User: Which surface of Leishmania infantum ecotin-like protein 1 does this minibinder cover?

Advisor: The modelled site consists mostly of strands and neighbouring loops, with a little helix. Every structure and binding outcome here is computed, not measured.

User: The target sequence is MSYCKIEAPYPTAEAGEKRIIFALDPKGDEAEQEQYMLQLIPGRVLEMSRNDAANHQTLGGSIEQHTVEGWGAKFFHVKLAKQAASTLMHVHDEDHSEKVRKFVAMPNPPLFPYRSRCPVVVYLPNDAELRYGIWCGGQQMQAVTE

The starting binder is QRIERRKAKKYPGYYVLIVFISNGRRYELPFRLYNEDGDDEIPGVEPNDDDGTVTLSPELLELVLNAQRDDIRYILSQ

Co-folded model of the target and the binder:
Amino acid sequence: MSYCKIEAPYPTAEAGEKRIIFALDPKGDEAEQEQYMLQLIPGRVLEMSRNDAANHQTLGGSIEQHTVEGWGAKFFHVKLAKQAASTLMHVHDEDHSEKVRKFVAMPNPPLFPYRSRCPVVVYLPNDAELRYGIWCGGQQMQAVTE
Amino acid sequence: QRIERRKAKKYPGYYVLIVFISNGRRYELPFRLYNEDGDDEIPGVEPNDDDGTVTLSPELLELVLNAQRDDIRYILSQ
């Protein structure tokens, strides 16, 4: 079964927002539950100097998870702020670099369960970009020894 | 912890220090607040004339603390 067969009445996007829908590759129910996580990474592509881009940039934002009432289908609503924060690494006084484009993500992009049976449905501002990561791995614990 | 405002020197935006004491040592973590569209005004920054600090709105404070999270964790673990 693919996510495309879920016909829950997902809400329409509000003014100024867009809806993105995508599928995750199936990994098997047990492996997905035990070994995989989805990370949603919304942000904006900003223009800045190469020196600024060498610093860590963070764009204000949050993700809320919702359920379509009566259906059990889940969706995400992203809010992004106008404000950003930057580290201040040692930057040489001379910034002769051309402007570059850098993706600036929200802080602490959260992890969610990996579930390929359902579509990933995300609402975010029109000028935003959604990236995502797949986290995979079992734990290999070792004791701390001398 | 204490947040101090400094005048922007080279770039638009606000230069702010997070100042806190851990194990008798003073730590200063500088950062820059700015609007992604280049606007000069950042709502939620309130200067305190008496001591040279600023008060940040909860949203801005969360942004700053999250942006510096690894450095703050390291200092507090000392």

Would you expect R69Y, in the binder's helix, to help it engage the target?

Advisor: The starting binder, our first baseline, cannot be placed reliably, so R69's partners are unknown. The mutation should hinder engagement. The mutant's placement is also uncertain, leaving no contacts to explain why.

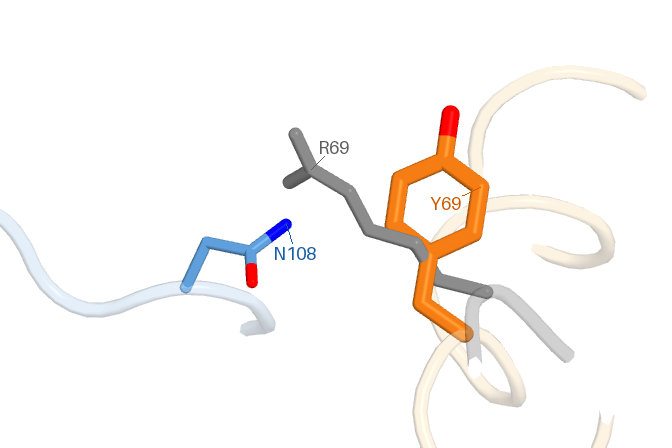
R69Y near target N108, with the old side chain gray, the new one orange and target residues blue. Each close-up shows one of several predicted models, with close polar atoms joined by dashes; some don't hold up in repeat predictions, and the text doesn't count them.

User: Does L63Y, in the same helix, strengthen binding?

Advisor: L63's partners are equally unknown. Predicted binding gets weaker, again without a dependable structure to interpret.

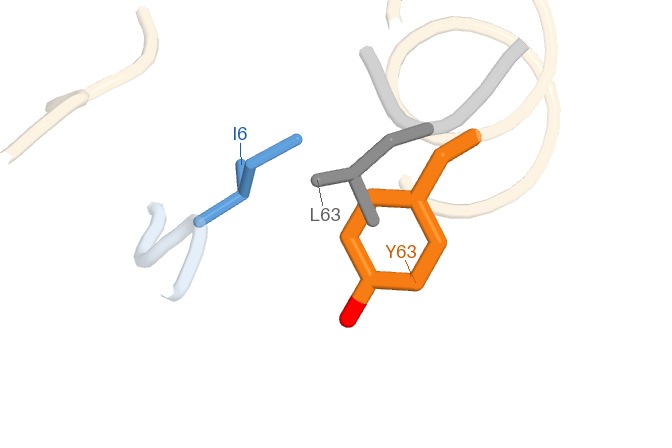
L63Y near target I6, with the old binder overlaid on the new pose.

User: What's the likely effect of I42D, at a loop position with no known partners?

Advisor: Likely a gain in binding, making this the baseline. The binder now adopts a credible pose, with D42 grazing target Q83. So slight a contact explains little; aspartate may simply suit an exposed loop better than isoleucine.

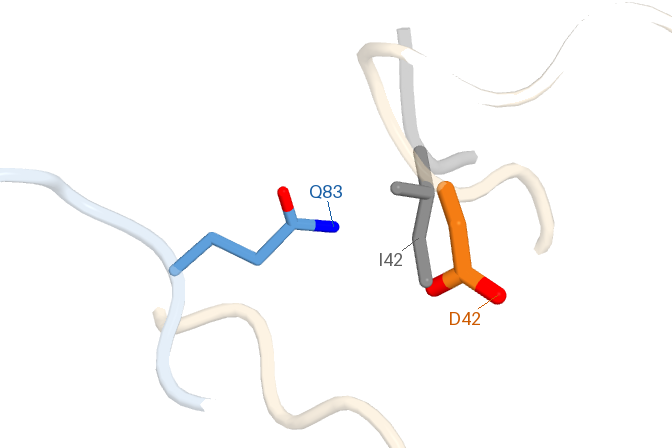
I42D near target Q83, with the old binder overlaid on the new pose.

User: Binder strand residue E46 has no lasting target contact. In which direction does E46T push binding?

Advisor: Nowhere; the prediction stays put, as does the baseline. Threonine finds no partner either, though contacts shift elsewhere.

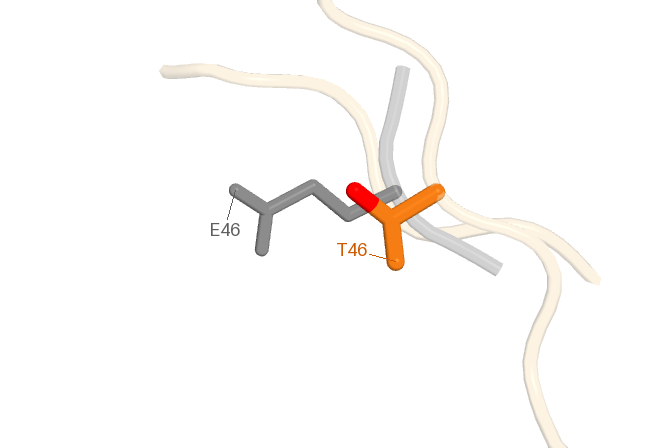
E46T, with no target residue close enough to draw.

User: Binder loop residue E36 makes a salt bridge and backbone hydrogen bond with target K82, but lies near the target's like-charged D127. Does the E36F mutant lose affinity?

Advisor: No, it gains predicted affinity and becomes the baseline. Phenylalanine keeps the backbone bond and nestles against target R44, L46, L59, K82, Q83 and A84. Broader packing or relief of charge repulsion could contribute, though neither is established as the cause.

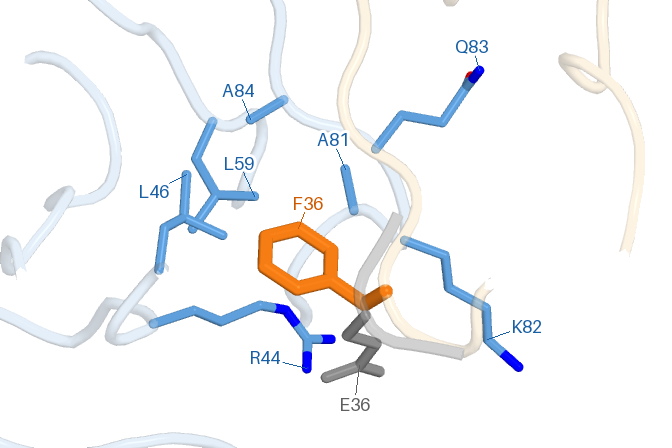
E36F among target R44, L46, L59, K82, Q83 and A84.

User: On a binder strand, R32 forms a salt bridge with target D52 and L33 meets target A85, while the helix's L60 brushes target Q83. Would you expect R32H+L33F+L60G to help?

Advisor: No, it should hinder engagement severely. H32 keeps a backbone bond to target S86 but loses the salt bridge, F33 touches target Q83 and A85, and G60 has no steady partner. Lost charge pairing, crowding or a glycine-weakened helix could each be responsible.

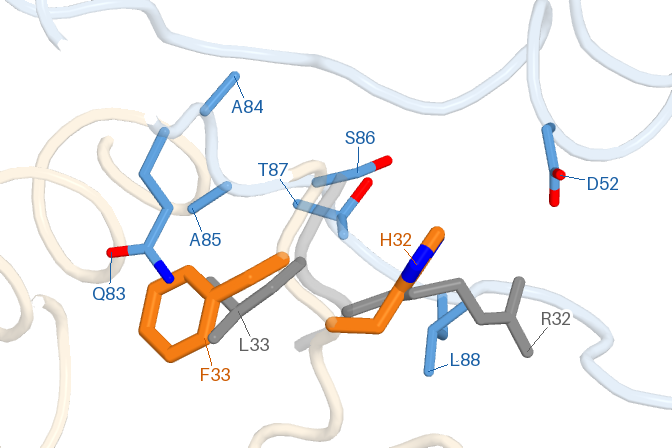
R32H+L33F beside target D52 and Q83 through L88.

User: Binder strand residues R6 and E46 lack steady target contacts, and the helix's Q68 skims target T87. Does R6V+E46T+Q68F strengthen binding?

Advisor: Yes, it strengthens predicted binding, and all three mutations enter the baseline. F68 rests against target T87 and M89, and binder P30 also reaches that methionine. V6 and T46 remain uninvolved. Nonpolar packing by F68 is a plausible reason, but no mutant isolates it.

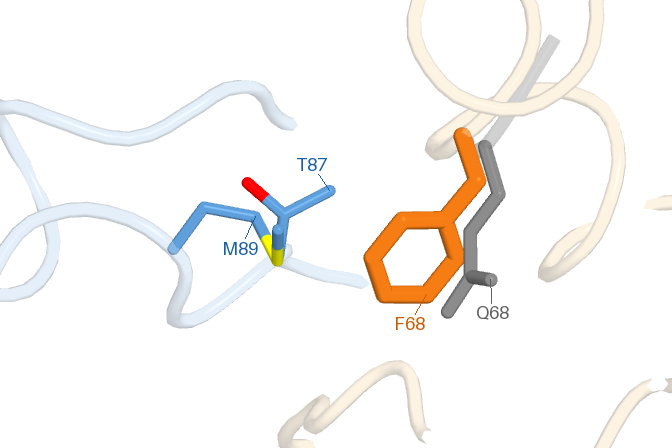
Q68F beside target T87 and M89.

User: Binder helix residue N66 lightly touches target H56 and T58. What's the likely effect of N66H?

Advisor: Likely a loss in binding. Histidine leans on target T58 and P107, but binder Y34 loses its packing with target L46 and M48, and binder L63 with target A84. Accommodating the ring may disturb more useful contacts.

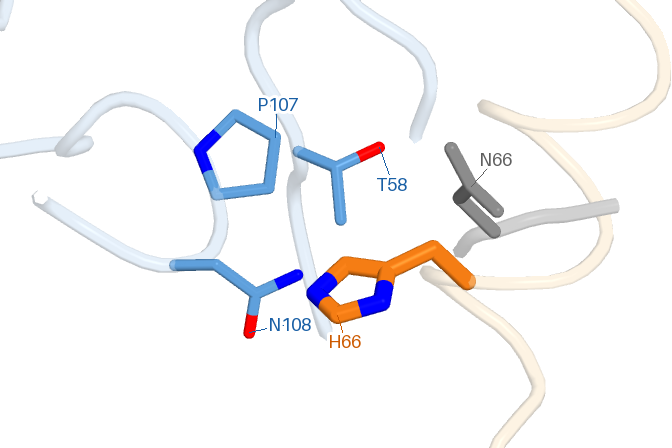
N66H near target T58, P107 and N108.

User: Further along that helix, D71 just reaches target M89. In which direction does D71L push binding?

Advisor: Predicted binding stays put, so D71 remains. Leucine settles against target M89 while binder P30 loses that contact, suggesting an even trade.

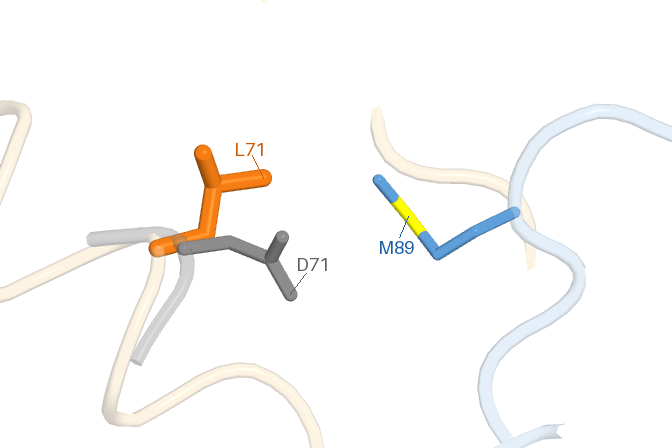
D71L beside target M89.

User: The backbone of binder loop residue P43 hydrogen-bonds to target Q83. Does the P43F mutant lose affinity?

Advisor: Yes, predicted affinity falls sharply, and the binder can no longer be placed reliably. Proline's rigidity may hold this loop in shape, or phenylalanine may be too bulky.

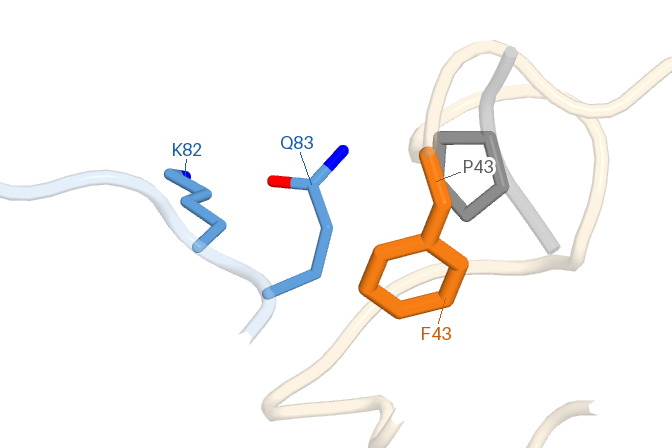
P43F near target K82 and Q83.

User: Back at binder N66, which brushes target H56 and T58, would you expect N66D to help?

Advisor: No, modelled engagement seems unaffected, and the baseline stands. Aspartate contacts target T58, and binder D71 meets target M89. Being close to asparagine in size, it may fit more easily than histidine.

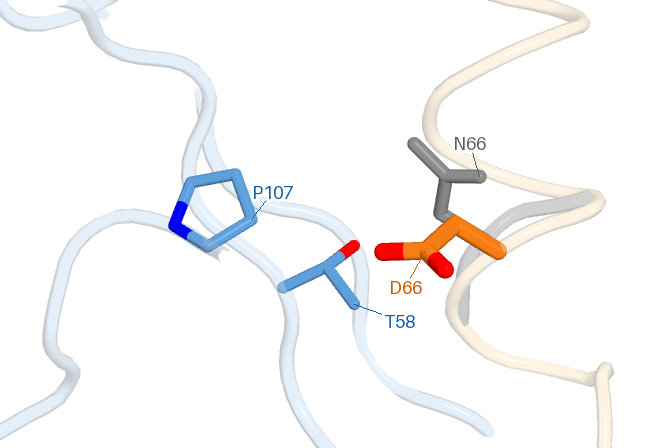
N66D near target T58 and P107.

User: A8, in the binder's first strand, has no stable target partner. Does A8V strengthen binding?

Advisor: No, computed binding stays about the same, so alanine stays. Valine also sits outside the interface, and new packing of binder P43 and L63 against target Q83 brings no evident benefit.

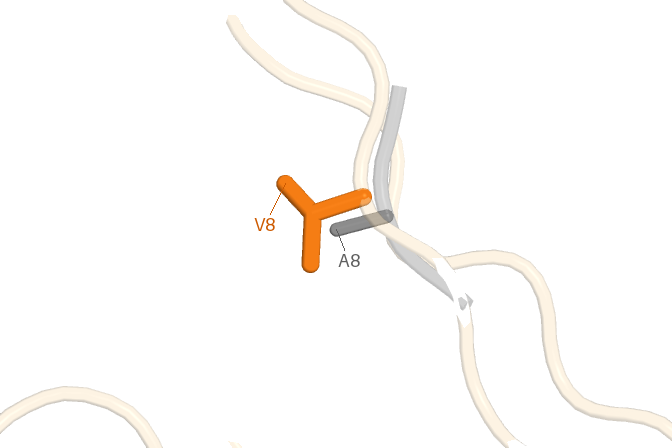
A8V, with no target residue near enough to show.

User: Binder helix residue V64 grazes target A85. What's the likely effect of V64L?

Advisor: Likely no real change, and it is not carried forward. Leucine also only grazes target A85, so its extra length apparently adds little.

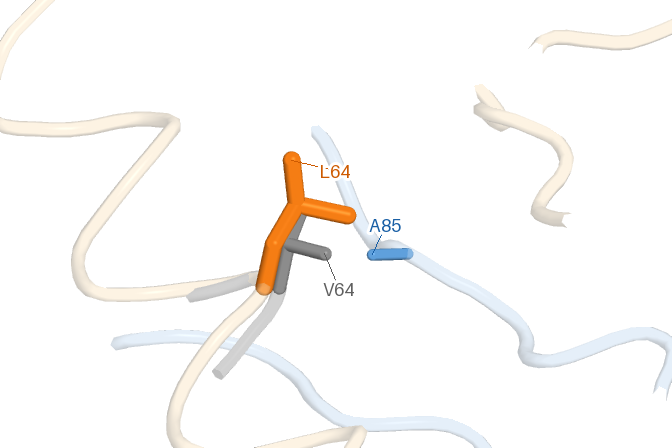
V64L beside target A85.

User: The binder's loop residue P12 and strand residue R26 lack steady target contacts, while its N66 skims target H56 and T58. In which direction does P12K+R26V+N66D push binding?

Advisor: Downward, in the prediction. D66 meets target T58, and binder Y34 loses target M48. Since N66D alone is neutral, the other mutations or the combination may be responsible, perhaps through the fold, as neither K12 nor V26 engages the target.

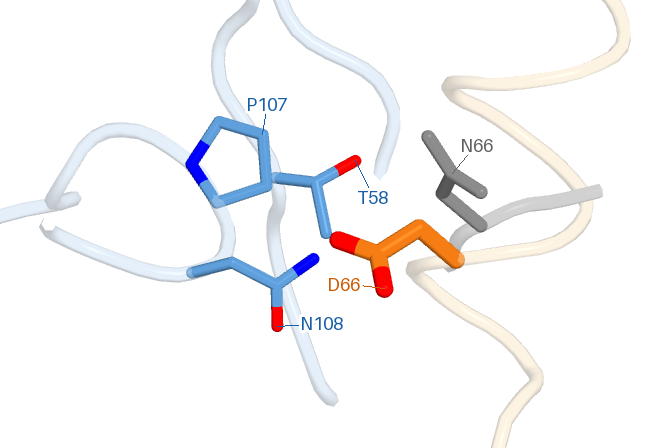
N66D near target T58, P107 and N108.

User: Binder F36 lies against target R44, L46, L59 and K82 through A84. Does the F36D mutant lose affinity?

Advisor: No, predicted affinity is preserved, though the baseline keeps F36. Aspartate gives up the ring's packing and the backbone bond to target K82, and sits near the target's acidic D127. Binder N35 and L63 gain packing with target Q83, but the contacts don't readily explain this tolerance.

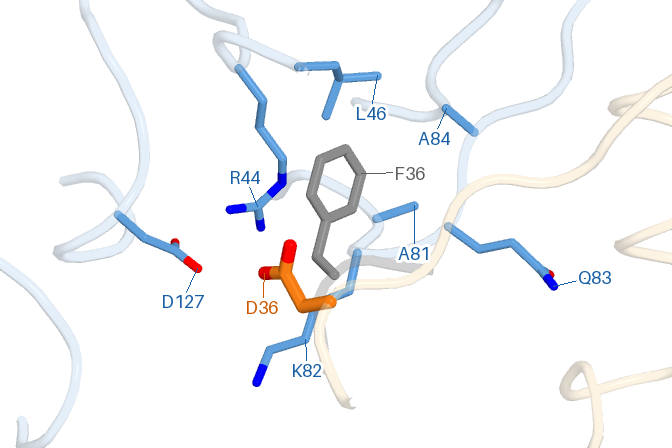
F36D near target R44, L46, K82 and D127.

User: Binder D42, N66 and D71 make glancing contacts with target Q83, T58 and M89, respectively. Would you expect D42L+N66F+D71I to help?

Advisor: No, it should hinder engagement. L42 still only brushes target Q83, F66 meets target T58 and P107, and I71 meets target M89. Hydrogen bonds from binder N35 to target Q83 and binder L63 to target T58 disappear, although binder A67 gains one to that threonine. A ring at 66 or a nonpolar residue at 42 may hurt, but their effects cannot be separated.

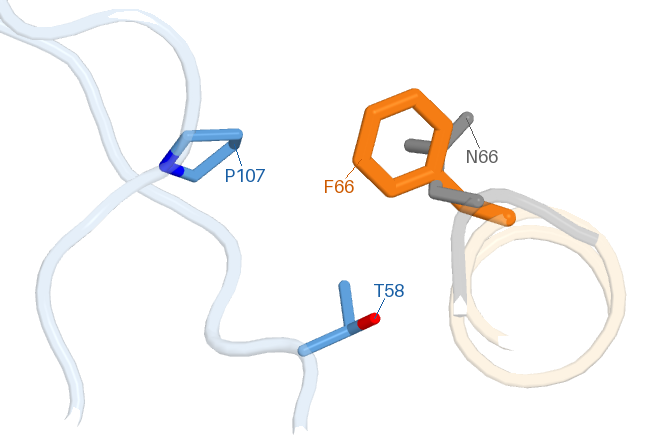
N66F beside target T58 and P107.

User: Binder strand residue P30 pairs with target L88's backbone, F36 covers the patch around target L46, and binder helix residue A67 rests on target T58. Does P30Q+F36E+A67N strengthen binding?

Advisor: No, predicted binding gets much weaker, and no trustworthy pose remains. Polar replacements at three packing positions may be too disruptive, though none can be blamed alone.

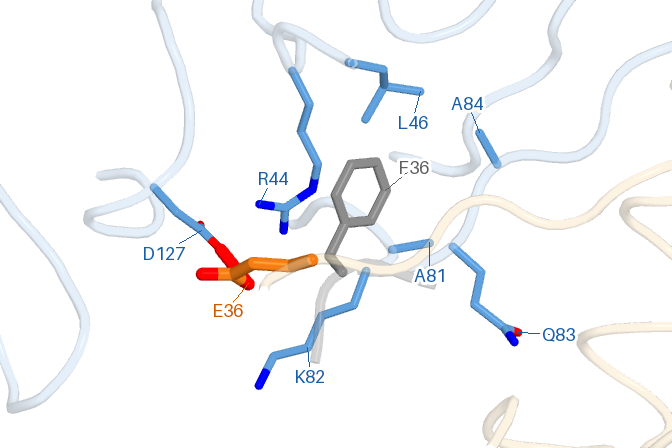
F36E near target R44, L46, K82 and D127.

User: With binder F36 on that same patch, does F36E alone lose affinity?

Advisor: Yes, a loss is predicted. Glutamate restores the salt bridge to target K82, but approaches target D127 and lacks the ring's broad packing. Binder Y34 also loses target L46. The tolerated aspartate shares these drawbacks, so they cannot be the whole explanation.

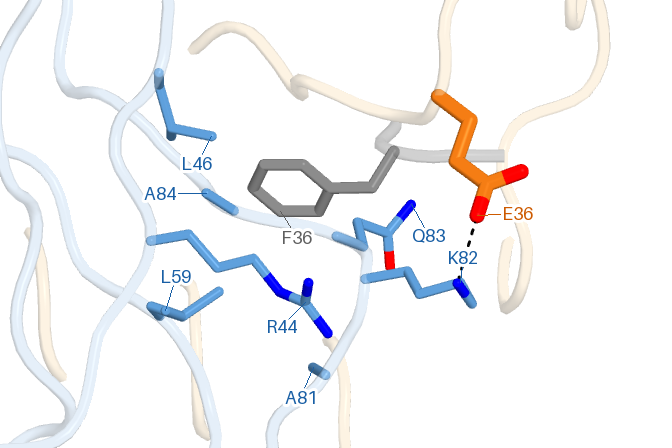
F36E among target R44, L46, L59 and K82.

User: Which design comes out best?

Advisor: The one carrying R6V+E36F+I42D+E46T+Q68F. It is predicted to bind far better than the start, with moderate confidence in its interface.

Its sequence is QRIERVKAKKYPGYYVLIVFISNGRRYELPFRLYNFDGDDEDPGVTPNDDDGTVTLSPELLELVLNAFRDDIRYILSQ

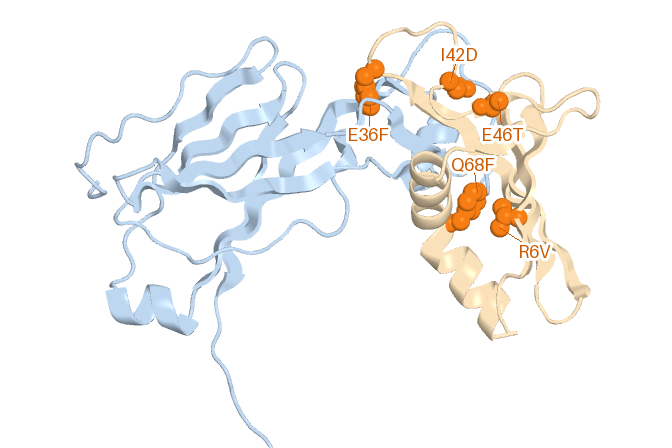
The final complex, with the target pale blue, the binder pale orange and mutated side chains as orange spheres.

User: What does this target want from a binder?

Advisor: The predictions favor backbone pairing, with binder P30, R32, Y34 and F36 hydrogen-bonded to target L88, S86, A84 and K82, respectively. Polar contacts accompany it: the binder's positive R32 and the hydroxyl-bearing Y34 meet target D52, its negative D37 pairs with target K82, and its N35 and P43 bond to target Q83.

They also favor nonpolar packing, with the binder's aromatic Y34 and F36 around target L46, its L63 and small A67 against target T58, and its F68 against target T87 and M89. Keep aspartate at binder position 42 and proline at 43. Avoid glutamate at 36, although aspartate is tolerated, and be wary of tyrosine at 63 or 69, rings at 66, and replacing several interface residues at once.